Substitutions in a minibinder against a helix-turn-helix regulator

The target, a helix-turn-helix transcriptional regulator from the Patescibacteria group: MSTKKLKEYMKNPPLVKIGGATLIDFGKIIKEELKDPEFRRGFEMEKKKLEMSLSIINLRKKKKVSQAKLAEKIGMKQSAVGRIEAGKQNLTIETLQKIAFALNKELVVSFR

The starting design, an 81-residue minibinder: SRRERFFEYFVIYFQLQETIEILGGGKFGFSSSKKSKEIEKALESIQKLFIKSMENDDEELLEEAIDGANDLLKVIYSDID

Predicted starting complex, target first:
């Protein structure tokens, strides 16, 4: 989606209430744009990165391990774990395996 | 690239909106709490940053919007059991 197309949405944006606030309904804009295969491809690529980050957060939380403790276990700085969980760190298979081992889990990778 | 950062923002914001809608209507009790009002305020601020970044073609504001959305999502996730 181009900047120009998004500015067109902003001329009469869909609205949604979240709690007591009325906000621009970006969720509705995104759902409409997902009908475009080019947008869907880019969106799904970024979605997979976010899903990995959230999976690491969720697993760490379930094991009651802090970012600091996970960093210690895998030999990284806490700030690096923070970047991993924010999706801003390049992840190698080695790093993923260290995370899995530290959290007493098995890393499984497959293509479908 | 700017296109990749737009997708980054959209993916994170979409996940935020989905998560908040589930929590607001669900068993986690977010709909009436003071945390709910803090989350609403953060969402509004994030949207304003994103819109301003587009109006001004400002990459730093775009990064701020992305970072704010990421931080909020991680806060919400840390509050879920």
């Amino acid at each position: 989606m181009s900047t120009k197309k998004l500015k067109e949405y902003m001329k009469n944006p869909p609205l949604v209430k979240i709690g007591g606030a009325t906000l621009i309904d970006f969720g509705k804009i995104i759902k409409e744009e997902l009908k475009d295969p080019e947008f869907r491809r880019g969106f799904e690529m970024e979605k997979k990165k976010l899903e990995m980050s959230l999976s690491i957060i969720n697993l760490r939380k379930k094991k009651k391990v802090s970012q600091a403790k996970l960093a210690e276990k895998i030999g990284m700085k806490q700030s690096a774990v923070g970047r991993i969980e924010a999706g801003k760190q390049n992840l190698t298979i080695e790093t993923l395996q260290k995370i899995a081992f530290a959290l007493n889990k098995e890393l499984v990778v497959s293509f479908r | 690239s700017r296109r990749e950062r737009f997708f980054e923002y959209f993916v994170i914001y979409f996940q935020l909106q989905e998560t908040i809608e589930i929590l607001g209507g669900g068993k986690f009790g977010f709909s009436s709490s003071k945390k709910s009002k803090e989350i609403e305020k953060a969402l509004e601020s994030i949207q304003k940053l994103f819109i301003k970044s587009m109006e001004n073609d400002d990459e730093e504001l775009l990064e701020e919007a992305i970072d704010g959305a990421n931080d909020l999502l991680k806060v919400i996730y840390s509050d879920i059991d």

The site is largely hydrophobic. Binder helix 1 lays F7, F10, V11 and F14 across a patch that includes target I30, F39, F43 and L50. Helix 2 meets target strand residues I18, L23 and I24, and sets binder F50 against target L6 and F26. Helix 3 covers target L54 and I57, while binder E8 and D67 form salt bridges with target K88.

All structures and binding outcomes here are computed, not measured. Each round makes substitutions in the incumbent, the best design so far, and is judged against it.

1. Does Q15A/E40Y/Y77D compromise recognition of the target? Result: No, predicted recognition is essentially unaffected. Binder A15 and D77 give up packing on target L54, though D77 hydrogen-bonds to target N58. Binder Y40 still covers target I18 and G19 but lacks the glutamate's hydrogen bond to the G20 backbone. The starting design remains the incumbent.

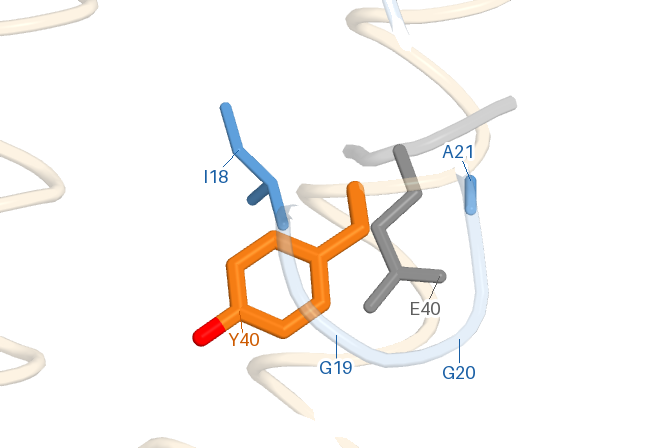
E40Y beside target I18, G19 and G20, with the old side chain gray, the new one orange and target residues blue. Throughout, dashed lines are the polar contacts of just the one model drawn; the text counts only contacts that most of the models share.

2. Is E8K/V11F/D67I a gain, a loss or neutral for binding? Result: A large predicted loss. Both salt bridges to target K88 disappear. Binder F11 meets the same target residues as the valine (F43, E46, K47 and L50), but neighbouring binder F10 and F14 lose some packing. The ring may crowd the helix, though its effect cannot be separated from the charge changes.

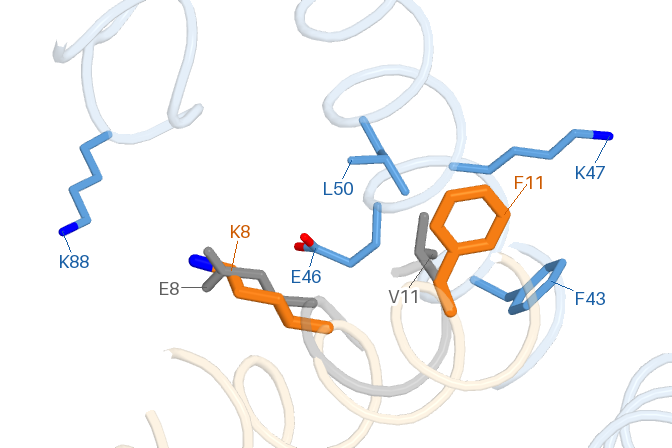
V11F and E8K with target F43, E46, K47, L50 and K88.

3. How is the thermodynamic favourability of binding affected by F7I/N70H? Result: It is computed to stay about level. Binder I7 keeps target F39 and E46 but no longer reaches G42 or F43. Binder H70 rests on target A86, replacing a backbone hydrogen bond. A new salt bridge from binder D57 to target K7 may help compensate.

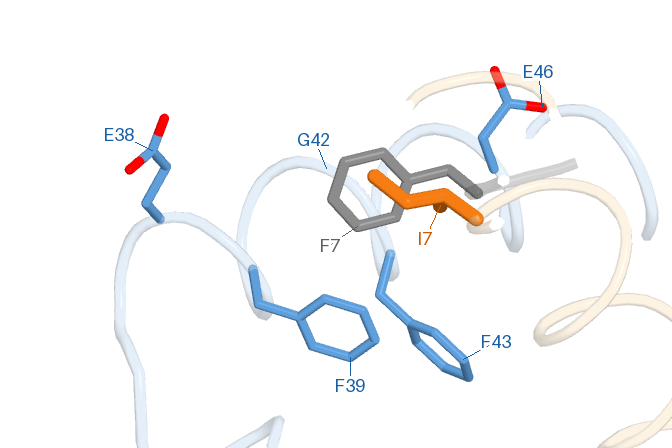
F7I with target F39, G42, F43 and E46.

4. Is binding diminished in the N70L/D81W variant? Result: No, it is predicted to be much the same. Binder L70 has no polar side-chain group to bond with the target A86 backbone and simply lies against that residue. The binder's terminal W81 settles on target N58, with no evident net benefit.

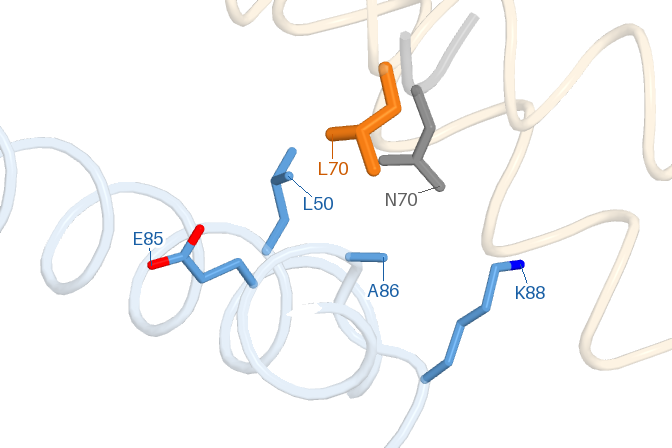
N70L with target L50, E85, A86 and K88.

5. How does F7I/F10L look for binding? Result: Unremarkable, with modelled binding little changed. Binder I7 retains the ring's partners this time. Binder L10 keeps target I30 and F39 and gains F26, but loses M1, L6 and F43. Smaller hydrophobic side chains seem adequate in this combination.

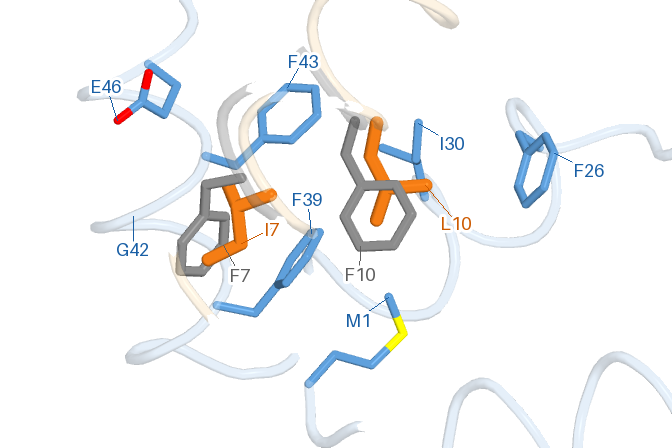
F10L and F7I with target F26, I30, F39 and F43.

6. In which direction does F7Y/L43F shift affinity? Result: Neither; predicted affinity is about unchanged. Binder Y7 occupies the same patch around target F39, and binder F43 meets target I18 and L23 as the leucine did. The larger side chains find no new partners.

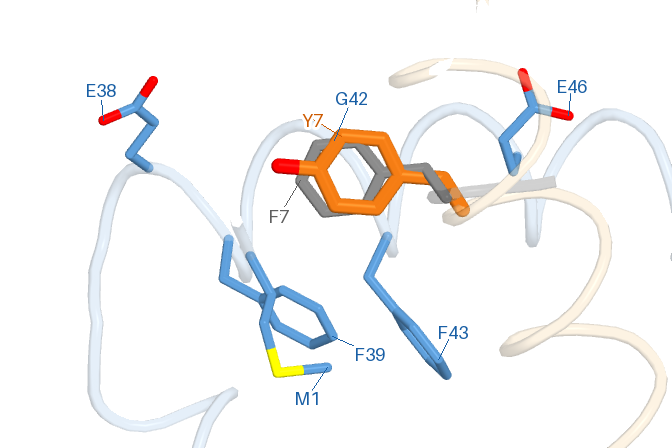
F7Y with target F39, G42, F43 and E46.

7. Does F7Y/I66H/N70E compromise recognition? Result: Yes, predicted recognition is compromised. Binder Y7 loses target F43, binder H66 makes no lasting contact, and binder E70 forfeits the hydrogen bond to target A86. The salt bridge from binder D67 to target K88 also goes. Since round 6 tolerates F7Y, the helix 3 substitutions are the likelier cause.

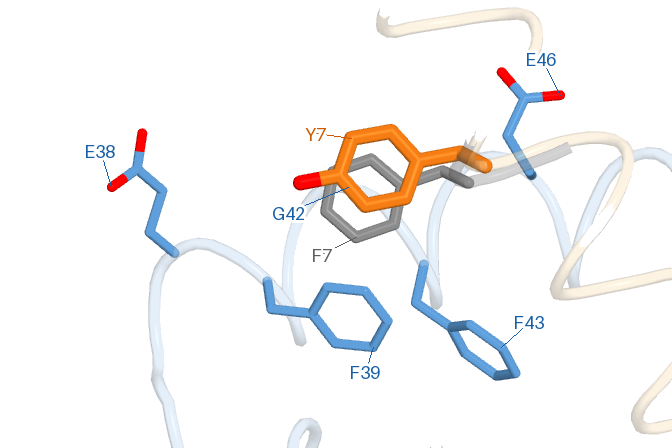
F7Y with target E38, F39, G42, F43 and E46.

8. Is E8K/Y13V a gain, a loss or neutral? Result: Neutral, by prediction. Reversing the charge at binder position 8 breaks its salt bridge to target K88, while binder V13 still reaches target F26. This suggests that E8K alone does not account for round 2.

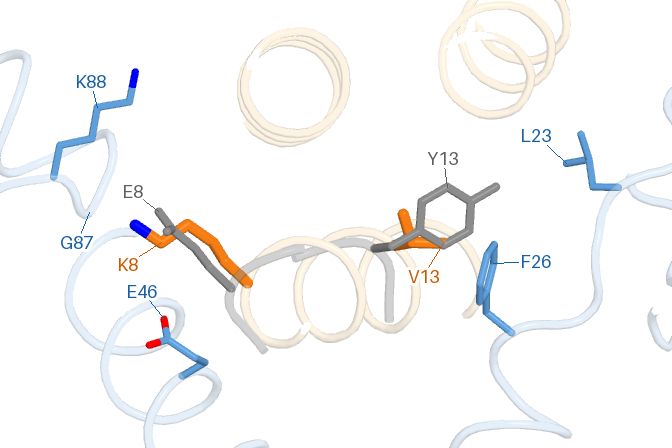
E8K and Y13V with target F26, E46, G87 and K88.

9. How does M54Y/D67Y affect the favourability of binding? Result: It is computed to be largely unaffected. Binder Y54 stays on target L6 and extends to K7. Binder Y67 gives up the salt bridge to target K88, so that pairing appears dispensable here. The starting design is still the incumbent.

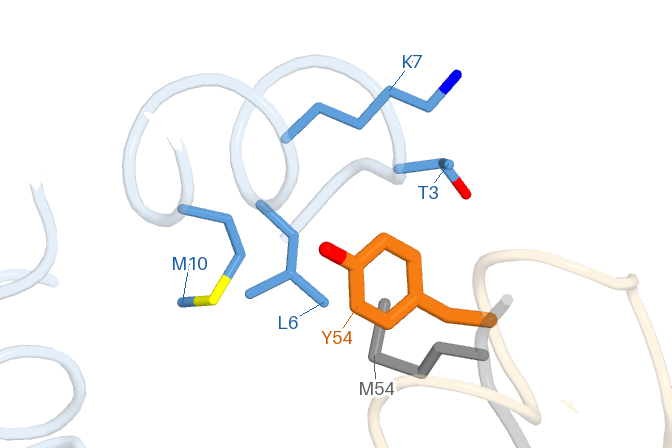
M54Y with target T3, L6, K7 and M10.

10. Is binding diminished in the E40R/F50L/D79Y variant? Result: Yes, predicted binding is greatly diminished. Binder R40 shifts from target I18 toward A21 and lacks the bond to the G20 backbone. Binder L50 keeps target F26 but falls short of L6, and binder Y79 stays out of the interface. Lost hydrophobic packing at either of the first two positions could be responsible.

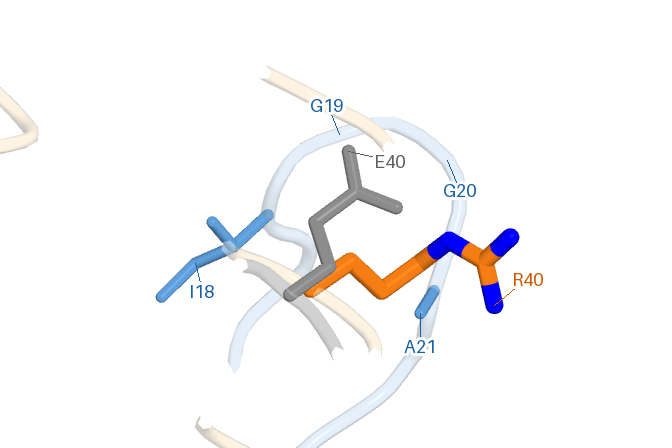
E40R with target I18, G19, G20 and A21.

11. How does F7Y/F14A/I51A look for binding? Result: Unremarkable, with expected binding about the same. The alanines surrender most of their packing, on target G27, I30, K31 and F43 for binder position 14 and on target I24 for position 51. Binder Y7 adds a hydrogen bond to the target M1 backbone, and binder F6 and Y9 gain packing, which may offset the losses.

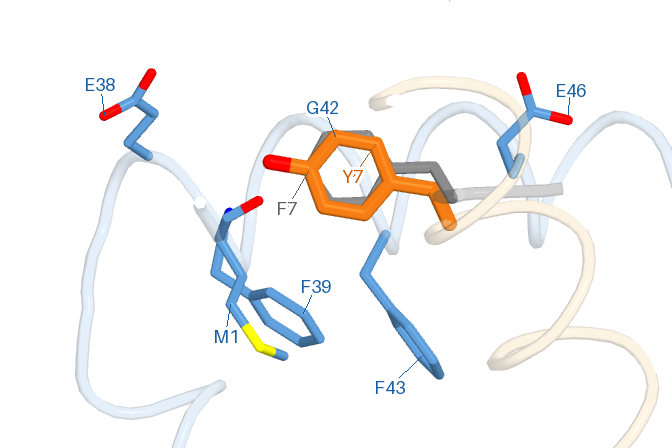
F7Y with target M1, F39, G42, F43 and E46.

12. In which direction does F6Y/Y9F/E40Y shift affinity? Result: Upward; predicted affinity rises. Where binder F6 only grazes target T3, Y6 both packs against it and forms a hydrogen bond, plausibly through its added hydroxyl. Binder F9 has no stable contact, and binder Y40 covers target I18 and G19. E40Y also appears in the neutral round 1, which points toward Y6 without isolating it. All three substitutions carry forward in the new incumbent.

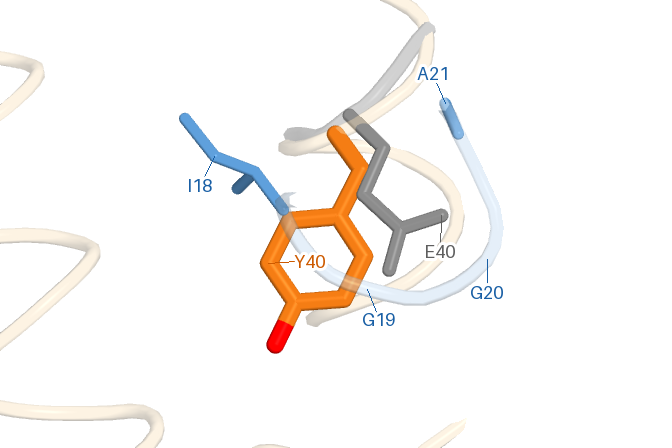
E40Y with target I18, G19, G20 and A21.

13. Does V11I/F50Q compromise recognition? Result: Yes, predicted recognition suffers severely. Binder I11 keeps the valine's partners, but binder F10 loses target F39 and F43. Polar binder Q50 holds target F26 and loses L6. This echoes both the larger side chain of round 2 and the missing ring of round 10, so either substitution may be responsible.

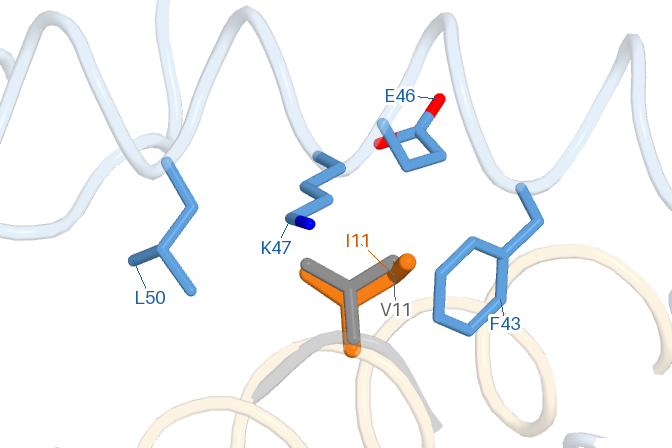
V11I with target F43, E46, K47 and L50.

14. Is F10L/N70H a gain, a loss or neutral? Result: A predicted loss. Binder H70 hydrogen-bonds to the backbone of target A86, which the incumbent's asparagine only brushes. Binder L10 loses target M1, L6 and F43 and, unlike in round 5, does not gain F26. That uncompensated loss of packing may explain the difference.

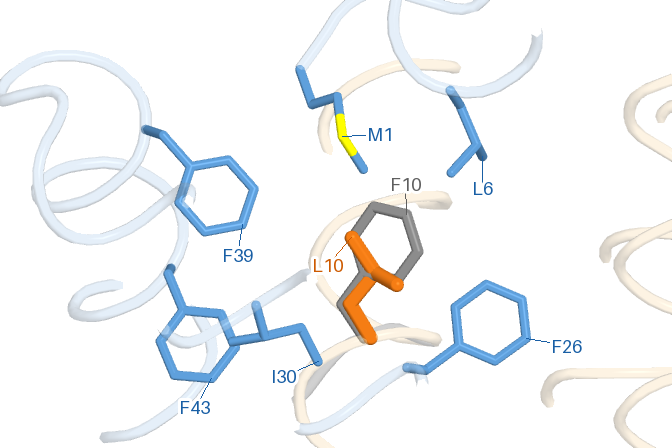
F10L with target M1, L6, I30, F39 and F43.

15. How is the favourability of binding affected by F14K/Q47Y? Result: It is computed to fall sharply. Binder K14 keeps only target I30, placing a charge by a hydrophobic patch and near target K31. Binder Y47 lies along the target strand but loses the glutamine's hydrogen bond to the I24 backbone. Round 11 tolerates alanine at binder position 14, so the new charge or the change at 47 seems a likelier cause than removal of the ring.

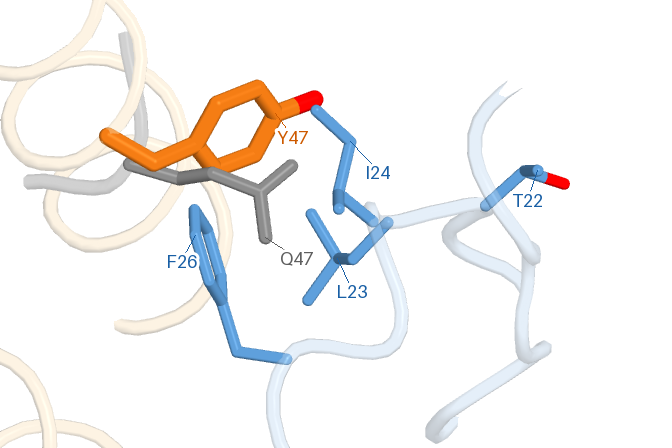
Q47Y with target L23, I24 and F26.

16. Is binding diminished in the F7I/K35A/I51V variant? Result: No, predicted binding holds about steady. Binder I7 preserves the ring's contacts, and binder position 35 is outside the interface either way. The shorter binder V51 only skims target M10 and I24. The round 12 design remains the incumbent.

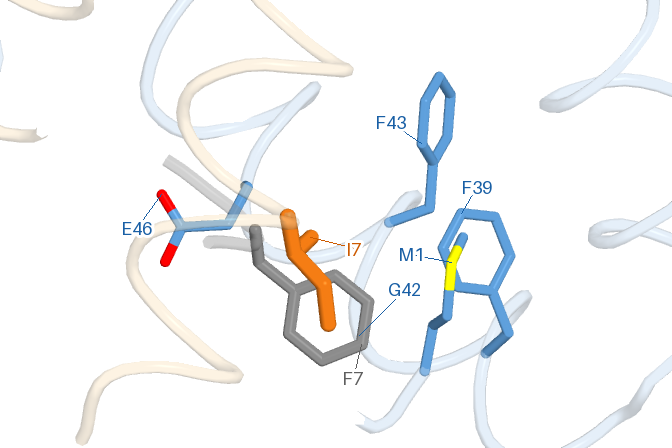
F7I with target M1, F39, G42, F43 and E46.

17. How does I12R/N70H look for binding? Result: Promising: predicted binding improves. Binder R12 keeps the isoleucine's contact with target L50, and its long, polar-tipped side chain adds a hydrogen bond to the A86 backbone. Binder H70 rests on target A86 and bonds to the E85 backbone. The N70H variants of rounds 3 and 14 bring no gain, so R12 or the pairing may matter, though neither substitution is tested alone. Both are kept.

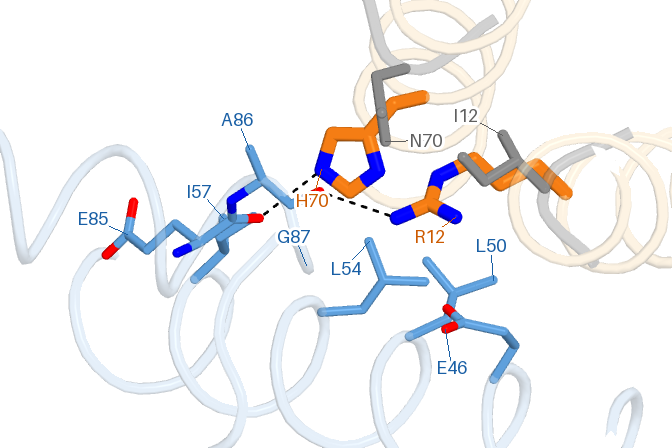
N70H and I12R with target L50, E85 and A86.

The best design overall is F6Y/Y9F/I12R/E40Y/N70H, which has a confidently modelled interface and is predicted to bind better than the start: SRRERYFEFFVRYFQLQETIEILGGGKFGFSSSKKSKEIYKALESIQKLFIKSMENDDEELLEEAIDGAHDLLKVIYSDID

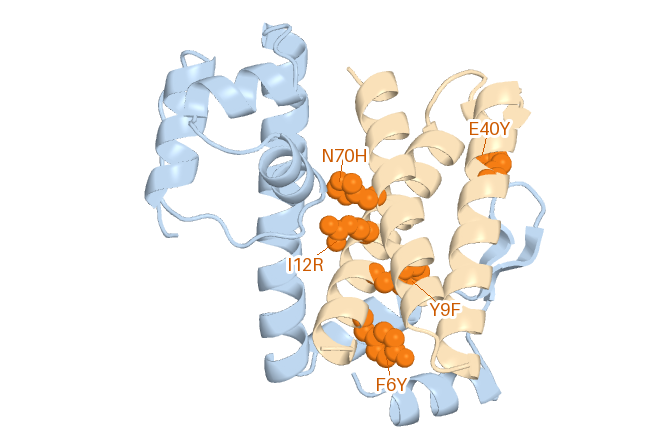
The whole final complex, with the target pale blue, the binder pale orange and side chains that differ from the start as orange spheres.

What does this target want from a binder? The predictions favour a hydrophobic centre with hydrogen bonds around its edge, although every round combines substitutions, so individual roles are inferred. At the centre they favour a compact valine at binder position 11, against target F43 and L50, and phenylalanine at binder position 50, spanning target L6 and F26. Phenylalanine is also the safer choice at binder position 10. At the edge, they favour binder Q47 bonding to the target I24 backbone, binder Y6 at target T3, and donors such as binder R12 and H70 at the backbone of target A86 and E85. Binder position 7 accepts phenylalanine, tyrosine or isoleucine, and position 40 accepts glutamate or tyrosine against target I18.

The binder changes to avoid are those seen in predicted losses: extra bulk at 11, leucine or glutamine at 50, arginine at 40, lysine at 14 with tyrosine at 47, and histidine at 66 with glutamate at 70. Either starting salt bridge to target K88 appears expendable, but the variant that removes both is predicted to bind far worse.